# Mutating a minibinder against the ferric uptake regulation protein

The starting design was a 64-residue, three-helix minibinder with no well-defined position on its target, the bacterial ferric uptake regulation protein.

Target sequence: MADTALIEKAKKIFENFLSKQGSRKTPERFSVIDELYLLPEDEHIDVEGLFLKMRNKGYTISRATIYNTLDLLVESGLAVKHQFKDKVALYEQALTYKHHDHHVCNQCRKIREFSDPKINEIKEIIGKEFQSGITSHSLVLYGDCQIENCENLNAIEL

Starting binder: DEDVEILKELLEAFRKEPDLESMAIYLKRFLKGYDEDDEDDRRNAKELAEYFRGKYEKYLRENQ

In silico complex, binder last:
């Protein structure tokens, strides 16, 4: 469900960021925020997926503009960029982002999100060892499918 | 097409750099689906060539 107040907050942050960068404030760039923030919190999207979604809604925005805008959104803290092995970059909105980690199947490339409190235990141990206040982490687990006749593999279209 | 040739050159350059893998994959998929008779594809190729050239130049400056 879209949060109008959240989207307006994101746009104000982006406007300020673009002003400091000397970058142009084109309406197309702000429409990218709208469409990114309309995604469910757990959903990731790549540039091509966002392009098709926006084209189907009648936007006239190029792939290059979307790519550039998403990079600027990451730089401004408004998007999270995920770079998984053998995948295009995937993005999600950052303002209500609750940190989660990722599992990627080596065979079907399906991405699953998880969060495990044992990771917090590891962060505490390492933080104490190095006298460091741990502020973030990144974890991606790649695994081989152990499911016989996996439907995800059968559904992969080439 | 001059823009498509630029994109092919960038693709080869990106493949040599682990940090640019996701851009290489994206570009490869764009080129695979490229239709030279589609005006939108030609426009996207031009804009992508300009954008990725700039990204690569910035990458080289920051990693010299």
């Amino acid at each position: 469900m879209a949060d109008t107040a959240l989207i307006e907050k994101a746009k104000k942050i982006f406007e300020n960021f673009l002003s400091k960068q000397g970058s142009r404030k084109t309406p197309e760039r702000f429409s990218v925020i709208d469409e990114l923030y309309l995604l469910p919190e757990d959903e990731h999207i790549d540039v091509e997926g966002l392009f098709l979604k926006m084209r189907n809604k009648g936007y006239t925005i190029s792939r290059a503009t979307i790519y550039n805008t998403l990079d600027l959104l990451v730089e401004s803290g408004l998007a999270v960029k995920h770079q998984f092995k053998d995948k295009v970059a995937l993005y999600e909105q950052a303002l209500t982002y609750k940190h989660h980690d990722h599992h990627v199947c080596n065979q079907c490339r399906k991405i699953r999100e998880f969060s495990d409190p044992k990771i917090n235990e590891i962060k505490e141990i390492i933080g104490k060892e190095f006298q460091s206040g741990i502020t973030s982490h990144s974890l991606v687990l790649y695994g081989d499918c152990q499911i016989e006749n996996c439907e995800n593999l059968n559904a992969i279209e080439l | 097409d001059e823009d498509v040739e630029i994109l092919k050159e960038l693709l080869e350059a990106f493949r040599k750099e682990p940090d640019l893998e996701s851009m290489a994959i994206y570009l490869k998929r764009f080129l695979k689906g490229y239709d030279e008779d589609d005006e939108d594809d030609r426009r996207n190729a031009k804009e992508l060539a300009e954008y990725f050239r700039g990204k690569y130049e910035k990458y080289l400056r920051e990693n010299q």

All structures and binding outcomes here were computed, and none was measured experimentally. Each mutant was made from, and compared with, the best binder up to that point, called the parent sequence.

## Y51H

Binder Y51, in helix 3, had no assignable partners. With Y51H in place, the binder was predicted to bind worse than the parent sequence. It still lacked a reliable pose, so contacts could not explain the loss.

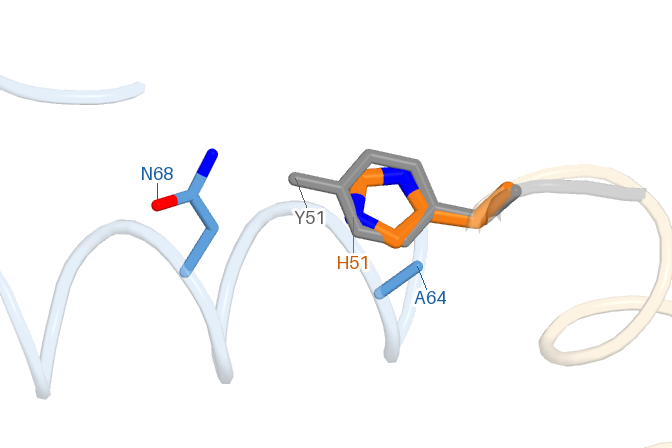
Y51H near target A64 and N68, with the parent overlaid on the mutant's pose (old side chain gray, new orange, target residues blue). Dashes in these pictures mark polar contacts in a single prediction; the discussion ignores those that don't recur across predictions.

## E47R

Binder E47, a turn earlier, likewise had no defined contacts. Bearing the charge reversal E47R, the binder was expected to bind less strongly. Its placement stayed uncertain, leaving the cause open.

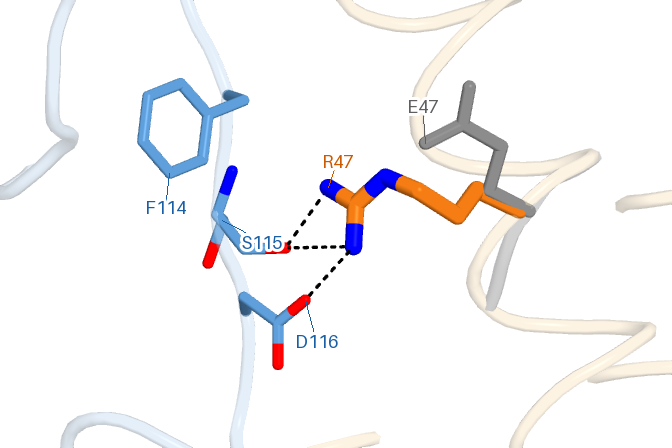
E47R near target F114, S115 and D116, with the parent overlaid on the mutant's pose.

## M23I

Binder M23 lay in helix 2, also without known partners. According to the prediction, M23I bound better than the parent sequence, and it was carried forward. The binder now adopted a definite pose, although I23 only grazed target Y67. So light a contact hardly explained the gain; perhaps isoleucine altered the packing of the helices.

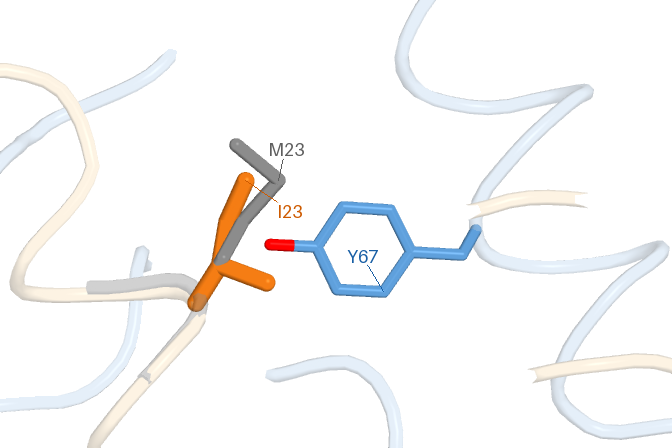
M23I beside target Y67.

## I25A

Binder I25, in helix 2, rested against the target loop residues D86, K87 and V88. In the model, I25A looked like a worse binder than the parent sequence. The pose became uncertain, probably because a methyl group was too small to support that loop.

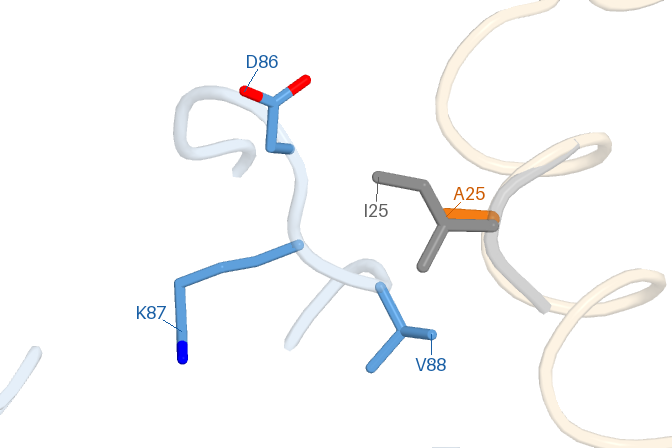
I25A with target D86, K87 and V88.

## R29Q

Binder R29, a turn further along, leaned on target V88. R29Q seemed, by computation, to bind more strongly and became the parent sequence. Glutamine only brushed V88, so closer packing there was not the explanation. Removing a positive charge may have helped, but the contacts did not establish that.

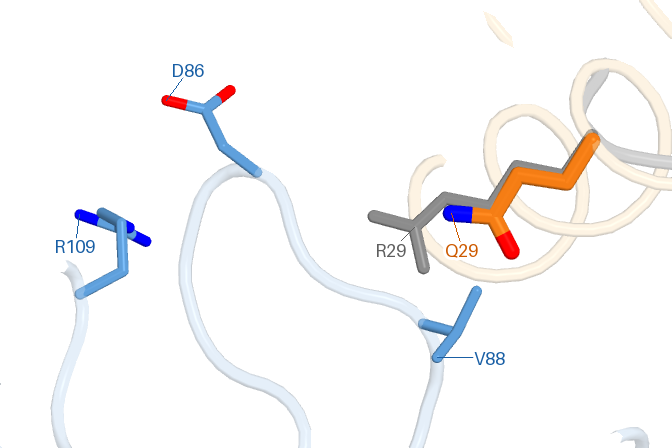
R29Q with target D86, V88 and R109.

## D41E

Binder D41, in helix 3, just reached target R63. Carrying D41E, the binder formed a stronger predicted interaction, and the mutation was kept. E41 made a salt bridge with R63, presumably because the extra methylene brought the carboxylate within range of the guanidinium.

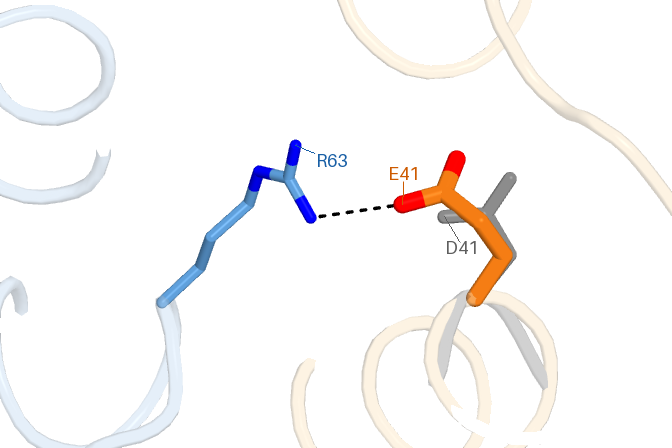
D41E beside target R63.

## F52A

Binder F52, in helix 3, lay against target Y67. With F52A in place, modelled binding was worse. Alanine made no lasting target contact. Elsewhere, binder S22 left target V88 and A89 and hydrogen-bonded to target K81, binder I23 gained packing and a backbone hydrogen bond with Y67, and binder E21 moved clear of the like-charged target D86. Apparently these adjustments could not make up for the missing ring.

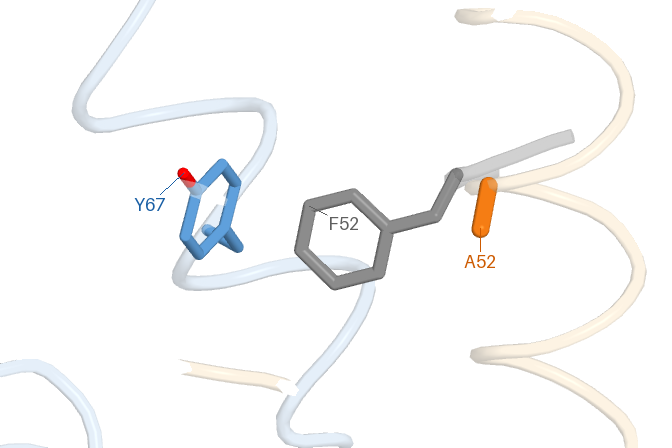
F52A beside target Y67.

## N44L

Binder N44, in helix 3, sat against target R63 and hydrogen-bonded to its backbone. Bearing N44L, the binder was predicted to bind far less strongly. No dependable pose remained. Leucine is similar in size, but its side chain cannot hydrogen-bond, which suggested that the amide was an anchor.

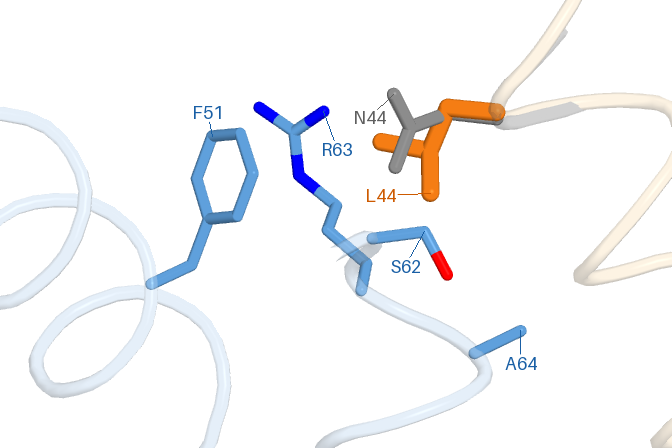
N44L overlaid on the parent's pose, with target F51, S62, R63 and A64.

## Y26R+E41F

Binder Y26, in helix 2, nestled against target V47, Y67 and V88, while binder E41 paired with target R63. According to the prediction, Y26R+E41F bound far worse than the parent sequence. The mutant had no settled position. Putting a charge on a hydrophobic patch and removing a salt bridge could each have hurt, and their effects could not be separated.

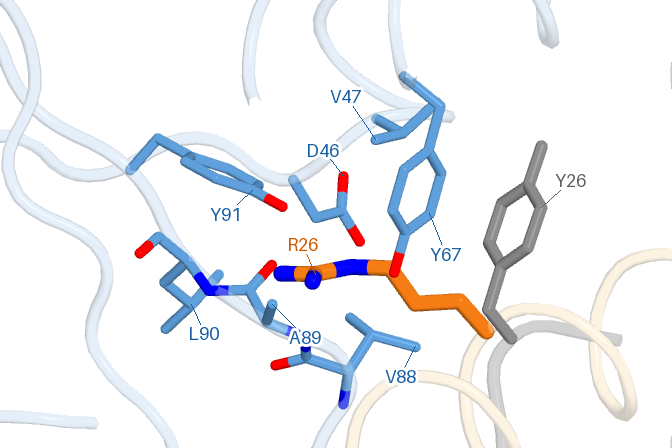
Y26R in the double mutant, overlaid on the parent's pose, with target D46, V47, Y67, V88, A89, L90 and Y91.

## S22G

Binder S22, in helix 2, hydrogen-bonded to target Q83 and touched target V88 and A89. S22G looked like a worse binder in the model. Glycine kept only a glancing contact with Q83, and binder Y51 came away from target Y67. Losing the hydroxyl probably mattered, and glycine may also have loosened the helix.

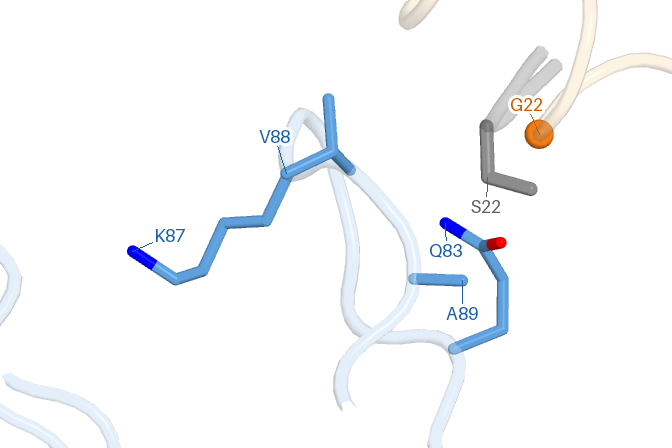
S22G with target Q83, K87, V88 and A89.

## I25M+Y26F

Binder I25 contacted target D86, K87 and V88, and its neighbour Y26 contacted target V47, Y67 and V88. The computed I25M+Y26F mutant seemed to bind more strongly than the parent sequence, and both mutations were retained.

M25 held the same loop, while F26 kept V47 and Y67 but exchanged V88 for target R63. Binder N44 gained packing against target S62 and a further hydrogen bond to R63. Binder S22 lost target V88 and A89, and binder Y51 lost target Y67. A ring without its hydroxyl and a more flexible neighbour may have let the binder settle toward R63, though neither mutation could be credited alone.

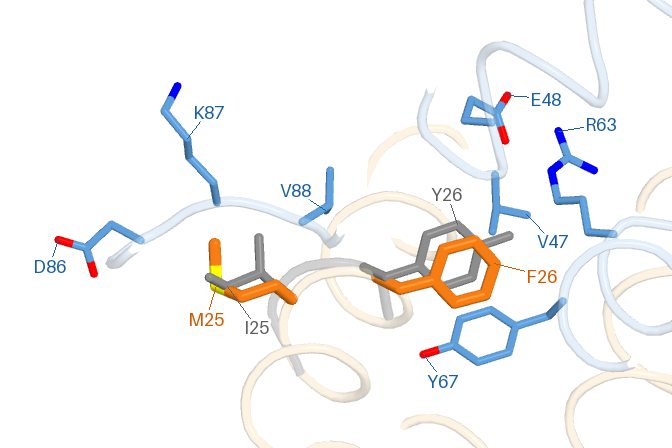
I25M+Y26F with target V47, E48, R63, Y67, D86, K87 and V88.

## E2P

Binder E2, at the start of helix 1, had no persistent target contact. Carrying E2P, the binder formed a far weaker predicted interaction. Proline made no lasting contact either, so the interface offered no explanation; an effect on the binder's own fold was possible.

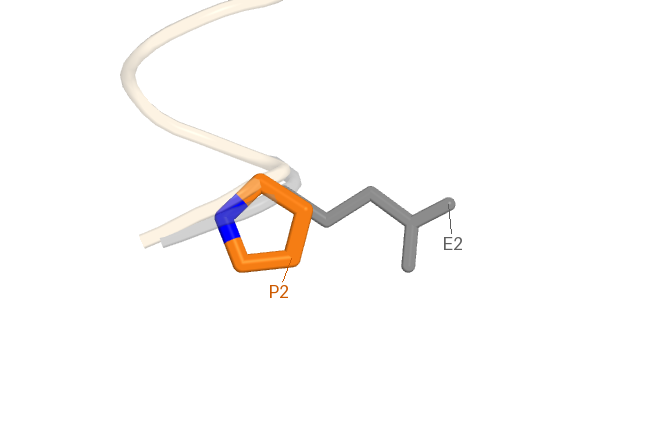
E2P, with no target residue near enough to draw.

## L48F

Binder L48, in helix 3, fitted against target R63 and A64. With L48F in place, the binder was expected to bind far worse. It no longer docked in a defined way, suggesting that the rigid, larger ring did not fit against this target helix.

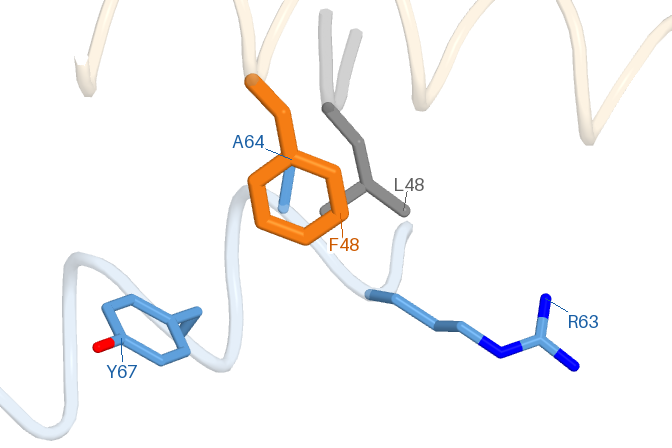
L48F with target R63, A64 and Y67.

## K46R

Binder K46, also in helix 3, did not consistently touch the target. Bearing K46R, the binder had about the same predicted strength, and the mutation was not kept. Arginine found no steady partner, although binder S22 regained target A89. A conservative swap away from the interface probably had little to change.

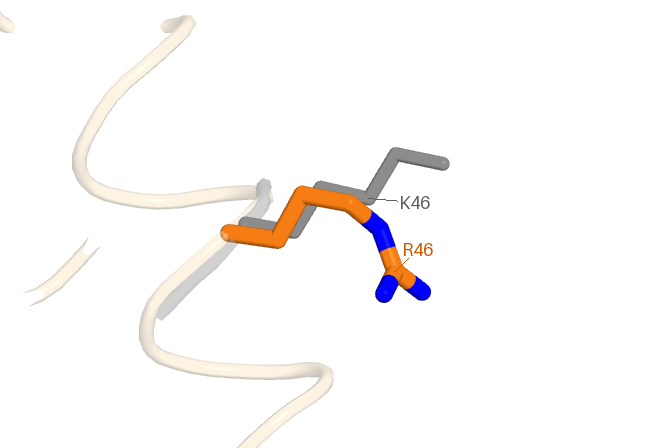
K46R, with no target residue near enough to draw.

## F26V

Binder F26 lay among target V47, R63 and Y67. According to the prediction, F26V bound far worse than the parent sequence. The pose became unreliable. Valine is hydrophobic too, but was probably too short to span the surface that the ring had covered.

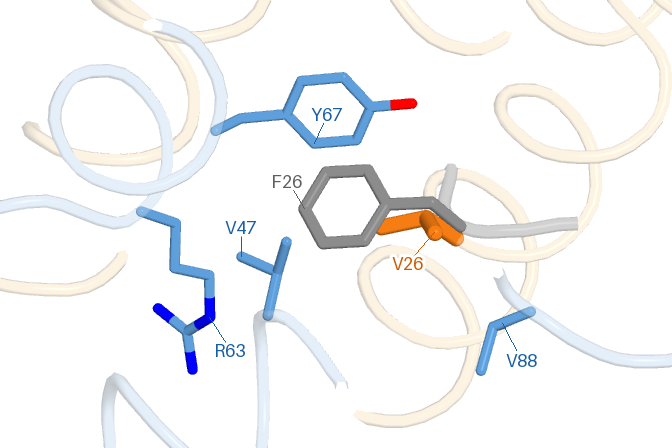
F26V overlaid on the parent's pose, with target V47, R63, Y67 and V88.

## N44Q

Binder N44 now touched target S62 and hydrogen-bonded to both the backbone and side chain of target R63. In the model, N44Q looked neither better nor worse, and the parent sequence stood. Glutamine preserved those interactions and added packing against target F51 and R63. Binder S22 and Q29 also gained hydrogen bonds to target K81 and D46, respectively. Keeping the amide apparently mattered more than adding contacts.

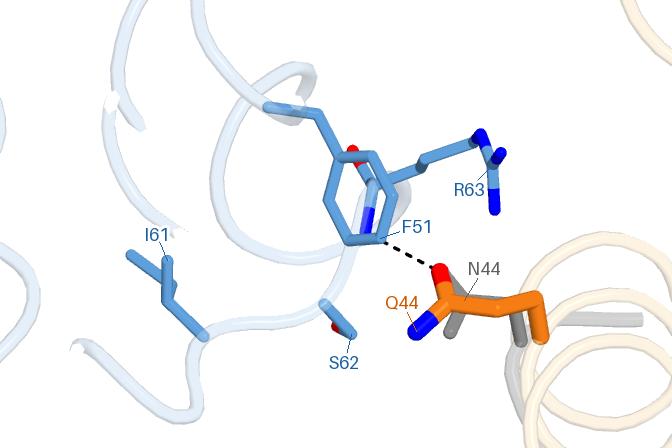
N44Q with target F51, I61, S62 and R63.

## E41D

Binder E41 still formed its salt bridge with target R63. The reversion E41D seemed, by computation, to bind less strongly. The binder took a different pose, with D41 hydrogen-bonding to target N16 and forming a salt bridge with target K20. This again suggested that aspartate was too short to hold R63.

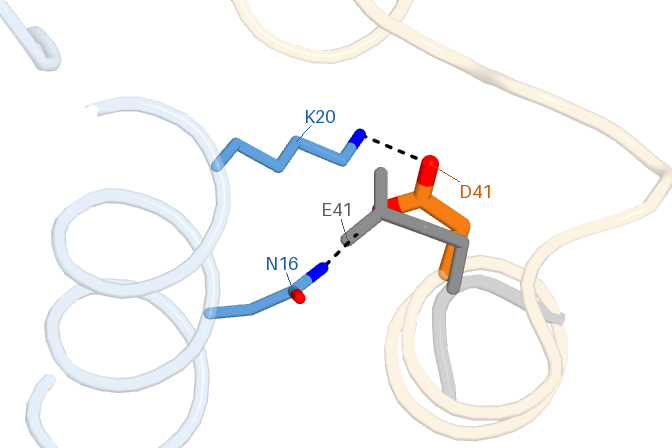
E41D near target N16 and K20, with the parent overlaid on the mutant's pose.

## The final design and what the target wants

The best design was the I25M+Y26F mutant, carrying M23I+I25M+Y26F+R29Q+D41E in all. It was predicted to bind far better than the starting design, through a confidently modelled interface on helices 2 and 3.

Final binder: DEDVEILKELLEAFRKEPDLESIAMFLKQFLKGYDEDDEDERRNAKELAEYFRGKYEKYLRENQ

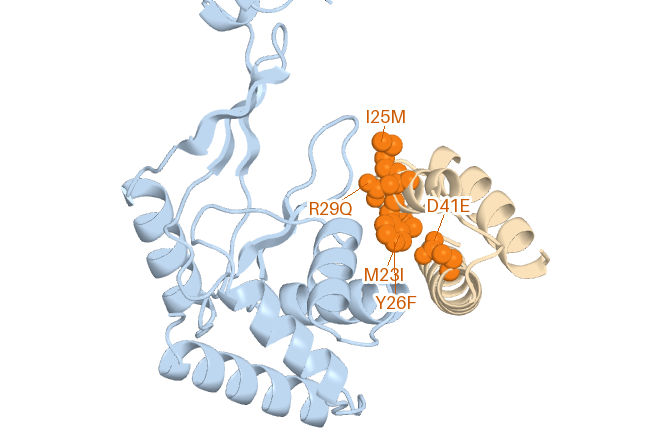
The final complex, with the target pale blue, the binder pale orange and side chains that differ from the start as orange spheres.

The predictions favored a binder that surrounded target R63 and covered the neighbouring hydrophobic surface. On helix 3, that meant glutamate at 41 for a salt bridge to R63, either amide at 44 for hydrogen bonds to it, leucine at 48 against target R63 and A64, and phenylalanine at 52 against target Y67. Binder E47 also hydrogen-bonded to target S62, and binder Y51 and K55 engaged target D71, though none was mutated in this pose.

On helix 2, the predictions favored an aromatic ring at 26 against target V47 and Y67, a sizeable hydrophobic side chain at 25 for the target's D86–V88 loop, and serine at 22 for target Q83. Isoleucine at 23 and glutamine at 29 were preferred for less evident reasons.

They disfavored shrinking binder positions 22, 25, 26, 41 or 52, replacing the amide at 44 with leucine, putting a ring at 48, and introducing proline at 2, even though that position lay outside the interface.